Client: My target is a cyanobacterial universal stress protein, possibly a single domain of it, and my binder is a nanobody.

Target: MTWLKKKSVLIPIDFSEASYQAIAPAKEYVEELSSLKLIHVLAPLHPADPAAIWGTLSDDERKQKVQEFLTQKLSEMGYEGAQIEVAIGDPANKIIDYSQTVEADLIVMSSHDRKEISRLLLGSVAERVVRLAHCPVLILK

Starting nanobody: QVQLVESGGGLVQVGGSLRLSCVVSGSDFGDGLIGWYRQAPGKRREMVADILGKDLPFYAGSVKGRFTISRDNAKKTSYLQMNNVKPEDTGVYYCRLEGFFPYWGQGTQVTVSS

In silico complex, binder last:
């Protein structure tokens, strides 16, 4: 069915098994693996210092190493060809920014660990992504 | 629920060694990016070391060569081996597990005395 097929599907990854398991359902929406876009958002090295000026591993080096890890991981899982982005910052904001950059027409993500964040506090990344996204969001349980 | 419990902190002499442990419960642990952060009084929390998968570590420049991060997935545990400690290493050490929201432990105090 052509109306169900997507041209750009974004899949946030947090290295949990549940997040990796979101790739298989997302693949059902695309005709090519290159239409799958994965993103991981790293925490900043130091909130008051935006760079590796202090002699730590630079943000670019961290992003590159993580991108190499995910590239290898996806190849082992049979998803060679999916695109990979690593960003640094707030997870929900970076996911939304990247969804706009790749013109995502679907975001697929696990609602990981709702038991931990269902209390009072709150807003999970999934909840914020659902609120802010400009395209449909599929939340996997 | 995901819970991280640090242990192994305490008083250590300059040049000495200490090993911190972080046990994770309530998570699949998987390839999870797990690491150690520290906060000295009056300073912001800073990254010390992270490890991704079984053997891809990252270190802050101030600890590289002195500290070693490792993980044991069967025990859902991360370790931070602190060697040749300096007064600057004093602070509260927190374990952090990467998720869509980061999970933090309660912290363990490390005090380096001369």

Where does it sit?

Consultant: Against the target's loop around F15, nearby helical residues such as Y20, V66, F69 and K73, and a patch including M109, H112 and V125. Numbering is sequential along each chain, so it follows no antibody scheme. All structures and outcomes here, however plausible, are computed rather than measured. Each variant is compared with the template, the best design so far.

Client: The binder's L33, in CDR1, rests on target F15. What would you anticipate from L33M?

Consultant: Essentially no change in predicted binding, so the template stays. Methionine only grazes target F15 and L42, apparently offering no better fit.

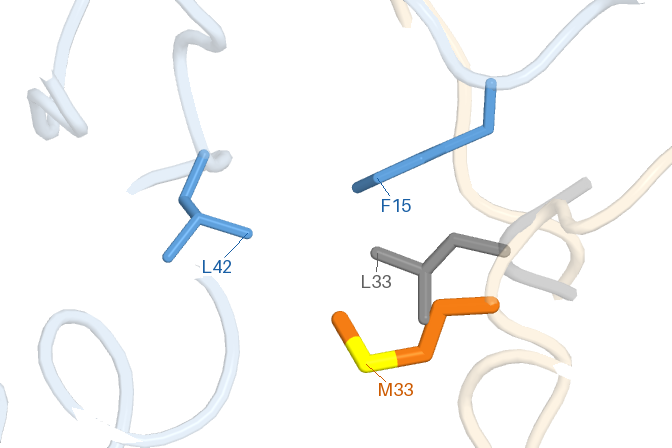
L33M beside target F15 and L42, with the old side chain gray, the new one orange and target residues blue. Throughout, dashed lines are the polar contacts of just the one model drawn; the text goes by what most predictions agree on, which may be fewer bonds.

Client: G53 in CDR2 grazes target F69. Does G53Y make the binder less effective?

Consultant: No, it is predicted to be about equally effective and is not kept. Tyrosine lies against F69, but the pose shifts and contacts with target S16 and V125 go, perhaps cancelling the gain.

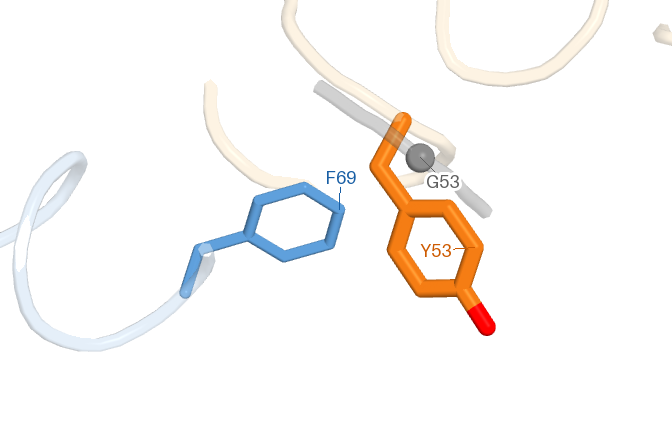
G53Y beside target F69.

Client: F58 in CDR2 touches target L57, R62 and K65; F100 in CDR3 touches P12, D14, M109, H112 and V125. Does F58L+F100L hurt?

Consultant: No, modelled binding is essentially unchanged, and the template stands. In a shifted pose, the leucines keep only target R62 and K65, and D14 and V125, respectively. Neither ring seems indispensable here.

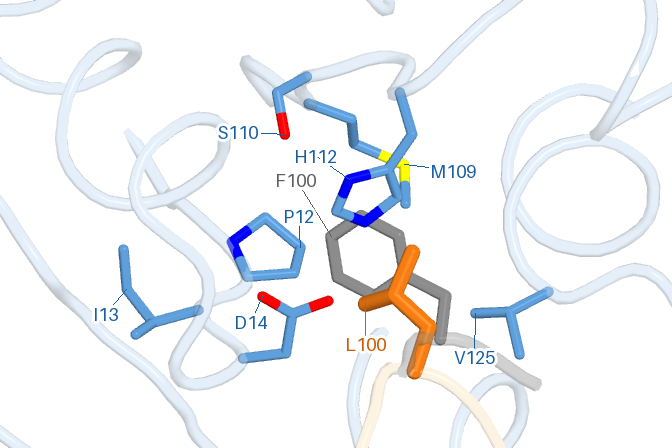
F100L with target P12, I13, D14, M109, S110, H112 and V125.

Client: G32 in CDR1 skims target F15, and G99 in CDR3 skims D14. What should I expect from G32A+G99L?

Consultant: A large predicted improvement, making this the template. Binder A32 forms a backbone hydrogen bond with target F15, L99 packs against target D14 and H112, and binder D31 gains a hydrogen bond to target Y20. Replacing glycines may steady both loops while filling space, though this variant cannot divide the credit.

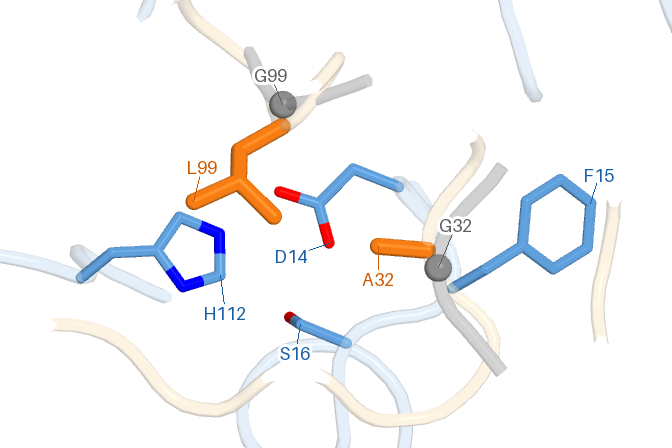
G32A+G99L with target D14, F15, S16 and H112.

Client: With L99 now against target D14 and H112, does L99A weaken the binder?

Consultant: Yes, it is predicted to be less effective, so leucine stays. Alanine hardly reaches D14, and binder D31 loses its hydrogen bonds to target F15 and Y20. Leucine's bulk may help seat CDR1 too.

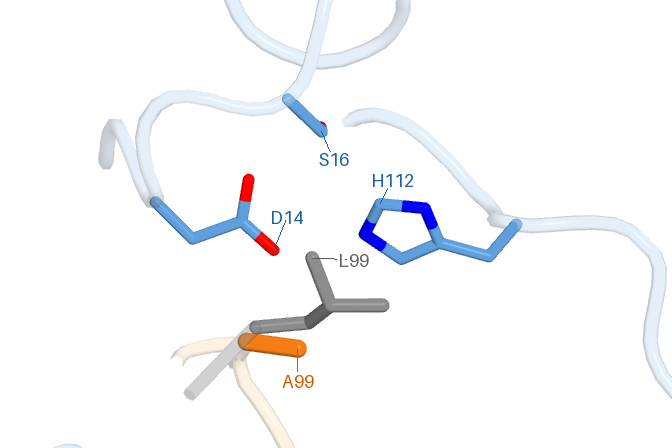
L99A with target D14, S16 and H112.

Client: F101 in CDR3 now only brushes target V125. Does F101P hurt?

Consultant: No, predicted binding hardly moves, and the template stays. Proline just skims target G123 and V125, suggesting the ring contributes little.

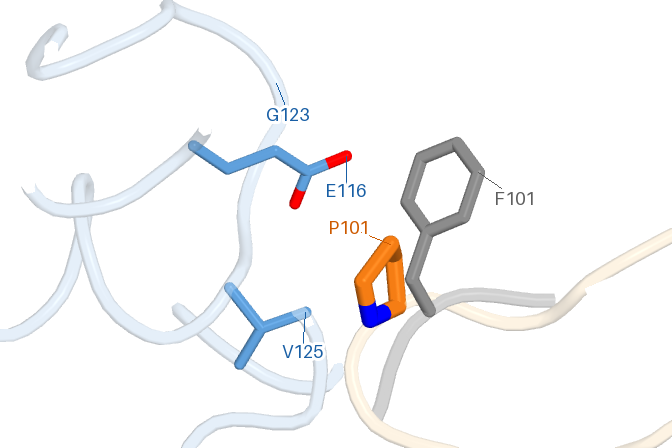
F101P with target E116, G123 and V125.

Client: And what would you anticipate from F101G, at that same light contact?

Consultant: A predicted improvement, and it becomes the template. Glycine scarcely meets target P91 and V125, so contacts don't explain the gain. Perhaps the loop benefits from backbone freedom that phenylalanine and proline lack.

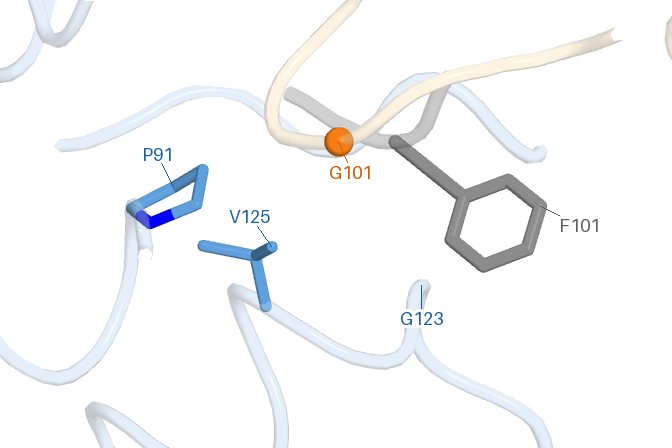
F101G with target P91, G123 and V125.

Client: Back at L99, against target D14 and H112, does L99G make the binder less effective?

Consultant: Yes, far less in the predictions, so it is dropped. Glycine only grazes D14, and two backbone hydrogen bonds vanish: binder A32 to target F15, and binder F100 to target D14. This isolates leucine's value, which probably includes bracing its neighbors.

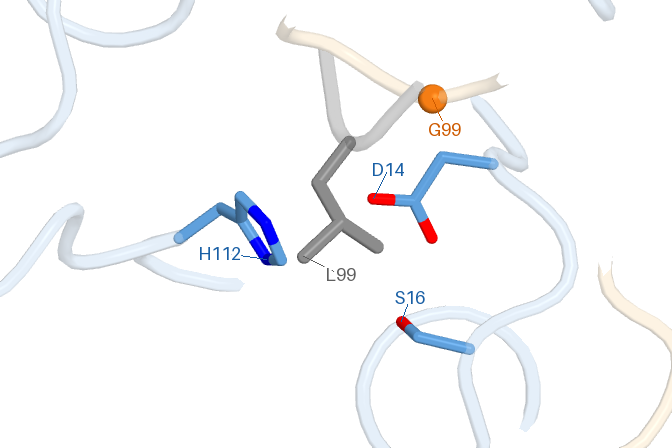
L99G with target D14, S16 and H112.

Client: Does L99H, replacing that same leucine, hurt?

Consultant: Yes, it hurts predicted binding, and leucine remains. Histidine touches target D14, S16 and H112, yet binder A32 again loses its bond to F15. Bulk alone seems insufficient; leucine's branched, nonpolar shape may fit better than a flat, polar ring.

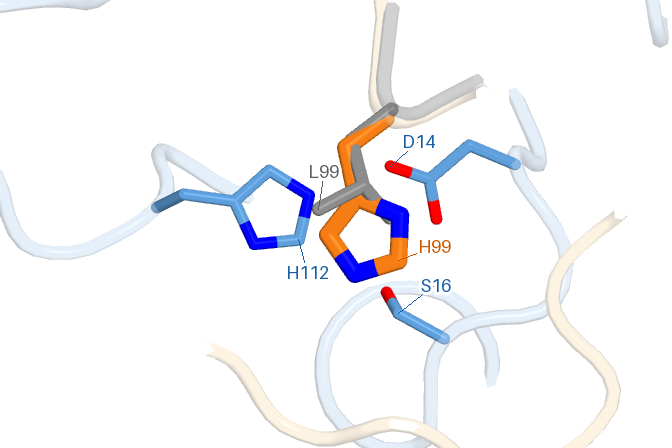
L99H with target D14, S16 and H112.

Client: R96 in CDR3 grazes target A43. F100 touches target P12, I13, D14, M109 and V125, with that backbone bond to D14. What about R96W+F100Y?

Consultant: A predicted decline, so neither is kept. Tryptophan settles on A43, and tyrosine adds hydrogen bonds to the target backbone at P12 and S110. The extra contacts don't explain the result. Burying a hydroxyl or losing the arginine could be costly, but the two are not separated.

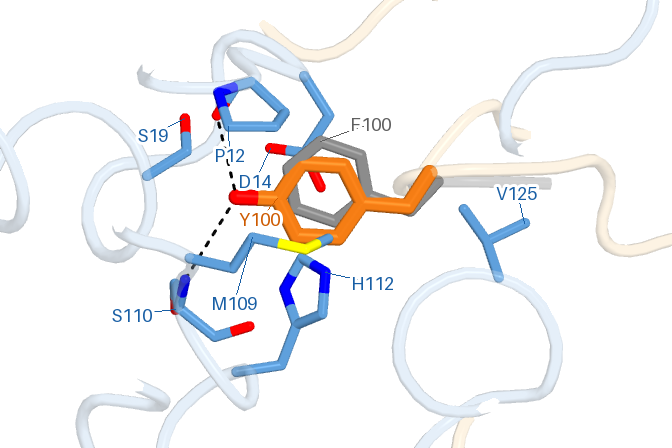
F100Y with target P12, D14, S19, M109, S110, H112 and V125.

Client: In CDR1, D28 touches target S16 and E17 and bonds to the E17 and A18 backbone. D31 touches target F69, hydrogen-bonds to F15 and Y20, and forms a salt bridge with K73. Is D28N+D31Y less effective?

Consultant: Yes, predicted to be far less effective, and discarded. No reliable binding arrangement emerges, so there are no new contacts to read. Both negative charges go, and tyrosine cannot replace the salt bridge, which is one plausible cause.

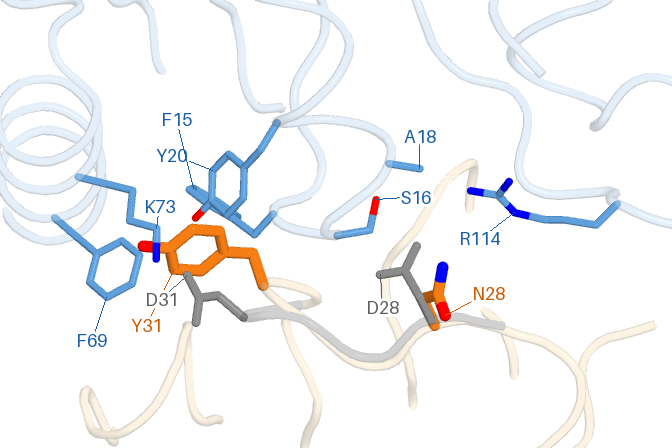
D28N+D31Y laid onto the template's pose, with target F15, S16, A18, Y20, F69, K73 and R114.

Client: D31 has that same network, and L56 in CDR2 lies against target K65 and F69. Does D31A+L56F hurt?

Consultant: Yes, predicted binding suffers badly, again without a dependable pose, and the template holds. Alanine's side chain can bond to neither Y20 nor K73. Both variants lacking D31 point to its importance, though each carries a second mutation.

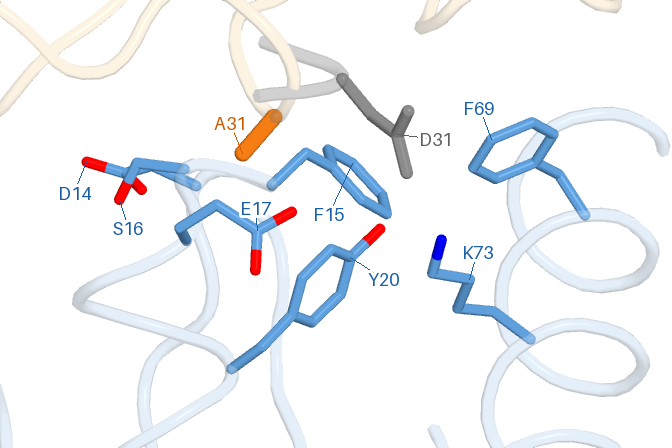
D31A laid onto the template's pose, with target D14, F15, S16, E17, Y20, F69 and K73.

Client: G26 in CDR1 skims target H112, while L52 in CDR2 nestles among target F15, V66 and F69. What would you expect from G26L+L52F?

Consultant: A large predicted decline, so both are dropped. Leucine still only skims H112. Phenylalanine additionally reaches target H40 and L42, but binder D28 and D31 lose contacts along target F15 to E17. The ring may wedge CDR1 away, or losing glycine may distort that loop.

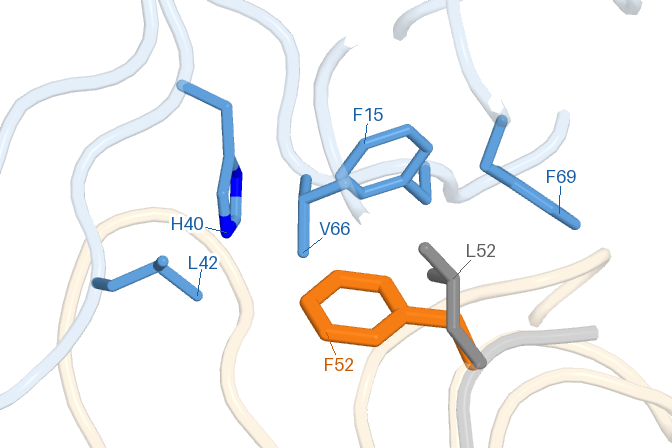
L52F with target F15, H40, L42, V66 and F69.

Client: L33 now only brushes target H40 and L42, and K54 in CDR2 has no lasting target contact. Does L33W+K54E weaken the binder?

Consultant: No, it is predicted to be more effective and becomes the template. Tryptophan hydrogen-bonds to H40 and packs against target L42 and V66, while glutamate stays out of steady contact. A broad ring with a hydrogen-bond donor plausibly suits this partly polar spot, though the charge reversal could also contribute.

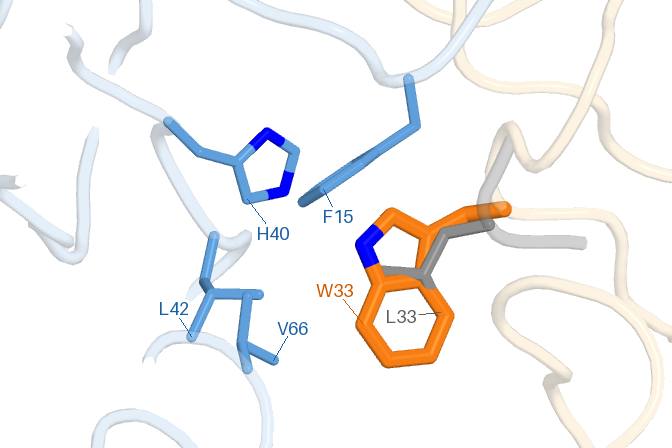
L33W with target F15, H40, L42 and V66.

Client: F29 in CDR1 grazes target F15, S16 and E17, and F58 rests on target L57 and K65. Does F29W+F58G hurt?

Consultant: Yes, it hurts predicted binding greatly and is rejected. The binder adopts a different pose, with neither new residue holding a contact. Since leucine was tolerated at 58, some nonpolar bulk may be needed there, but tryptophan could also upset CDR1.

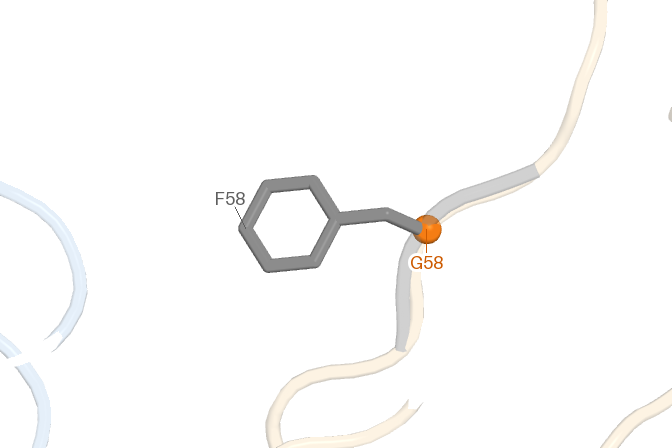
F58G with the old binder laid onto the new pose, and no target residue near enough to draw.

Client: A32 has its backbone bond to target F15, and W33 engages target H40, L42 and V66. What would you anticipate from A32K+W33N?

Consultant: A large predicted decline, with no trustworthy pose, so the template stays. Lysine may crowd the close backbone pairing, and asparagine gives up tryptophan's broad surface; either could be responsible.

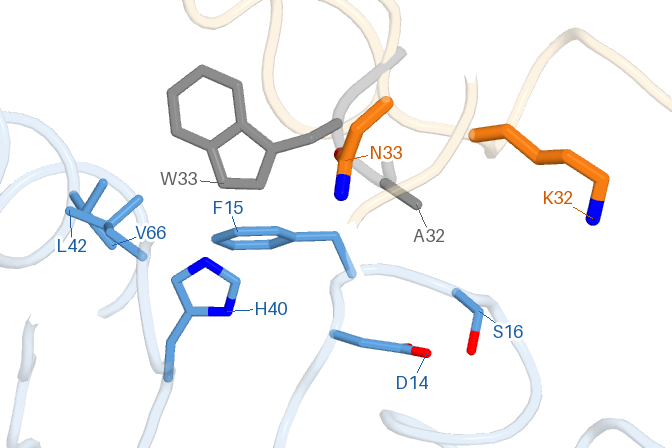
A32K+W33N with target D14, F15, S16, H40, L42 and V66.

Client: Which design is best overall?

Consultant: The one carrying G32A+L33W+K54E+G99L+F101G, predicted to bind far better than the start, with a confidently modelled interface.

Final nanobody: QVQLVESGGGLVQVGGSLRLSCVVSGSDFGDAWIGWYRQAPGKRREMVADILGEDLPFYAGSVKGRFTISRDNAKKTSYLQMNNVKPEDTGVYYCRLELFGPYWGQGTQVTVSS

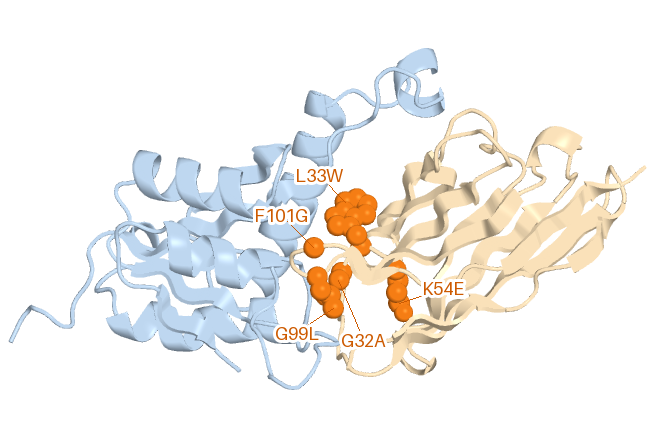
The final complex, with the target pale blue, the binder pale orange and side chains that differ from the start as orange spheres.

Client: So what does this target want from a binder?

Consultant: The predictions favor a CDR1 paired with the target backbone at F15 and E17, with aspartates at binder positions 28 and 31, the latter reaching target Y20 and K73. They favor small alanine at 32 and tryptophan at 33, facing target H40, L42 and V66. In CDR2, leucines at 52 and 56 and a nonpolar side chain at 58 cover the target's helical face. In CDR3, they favor leucine at 99 against target H112, a nonpolar residue at 100 near V125, and glycine at 101.

The evidence is clearest at 99 and 101, where single mutations isolate the effects. Avoid shrinking L99 or swapping it for histidine. Paired mutations also caution against removing D31, enlarging 32 or 52, and stripping 33 or 58. Added contacts are a poor bargain in these predictions when the backbone bonds to the target's F15 loop are lost.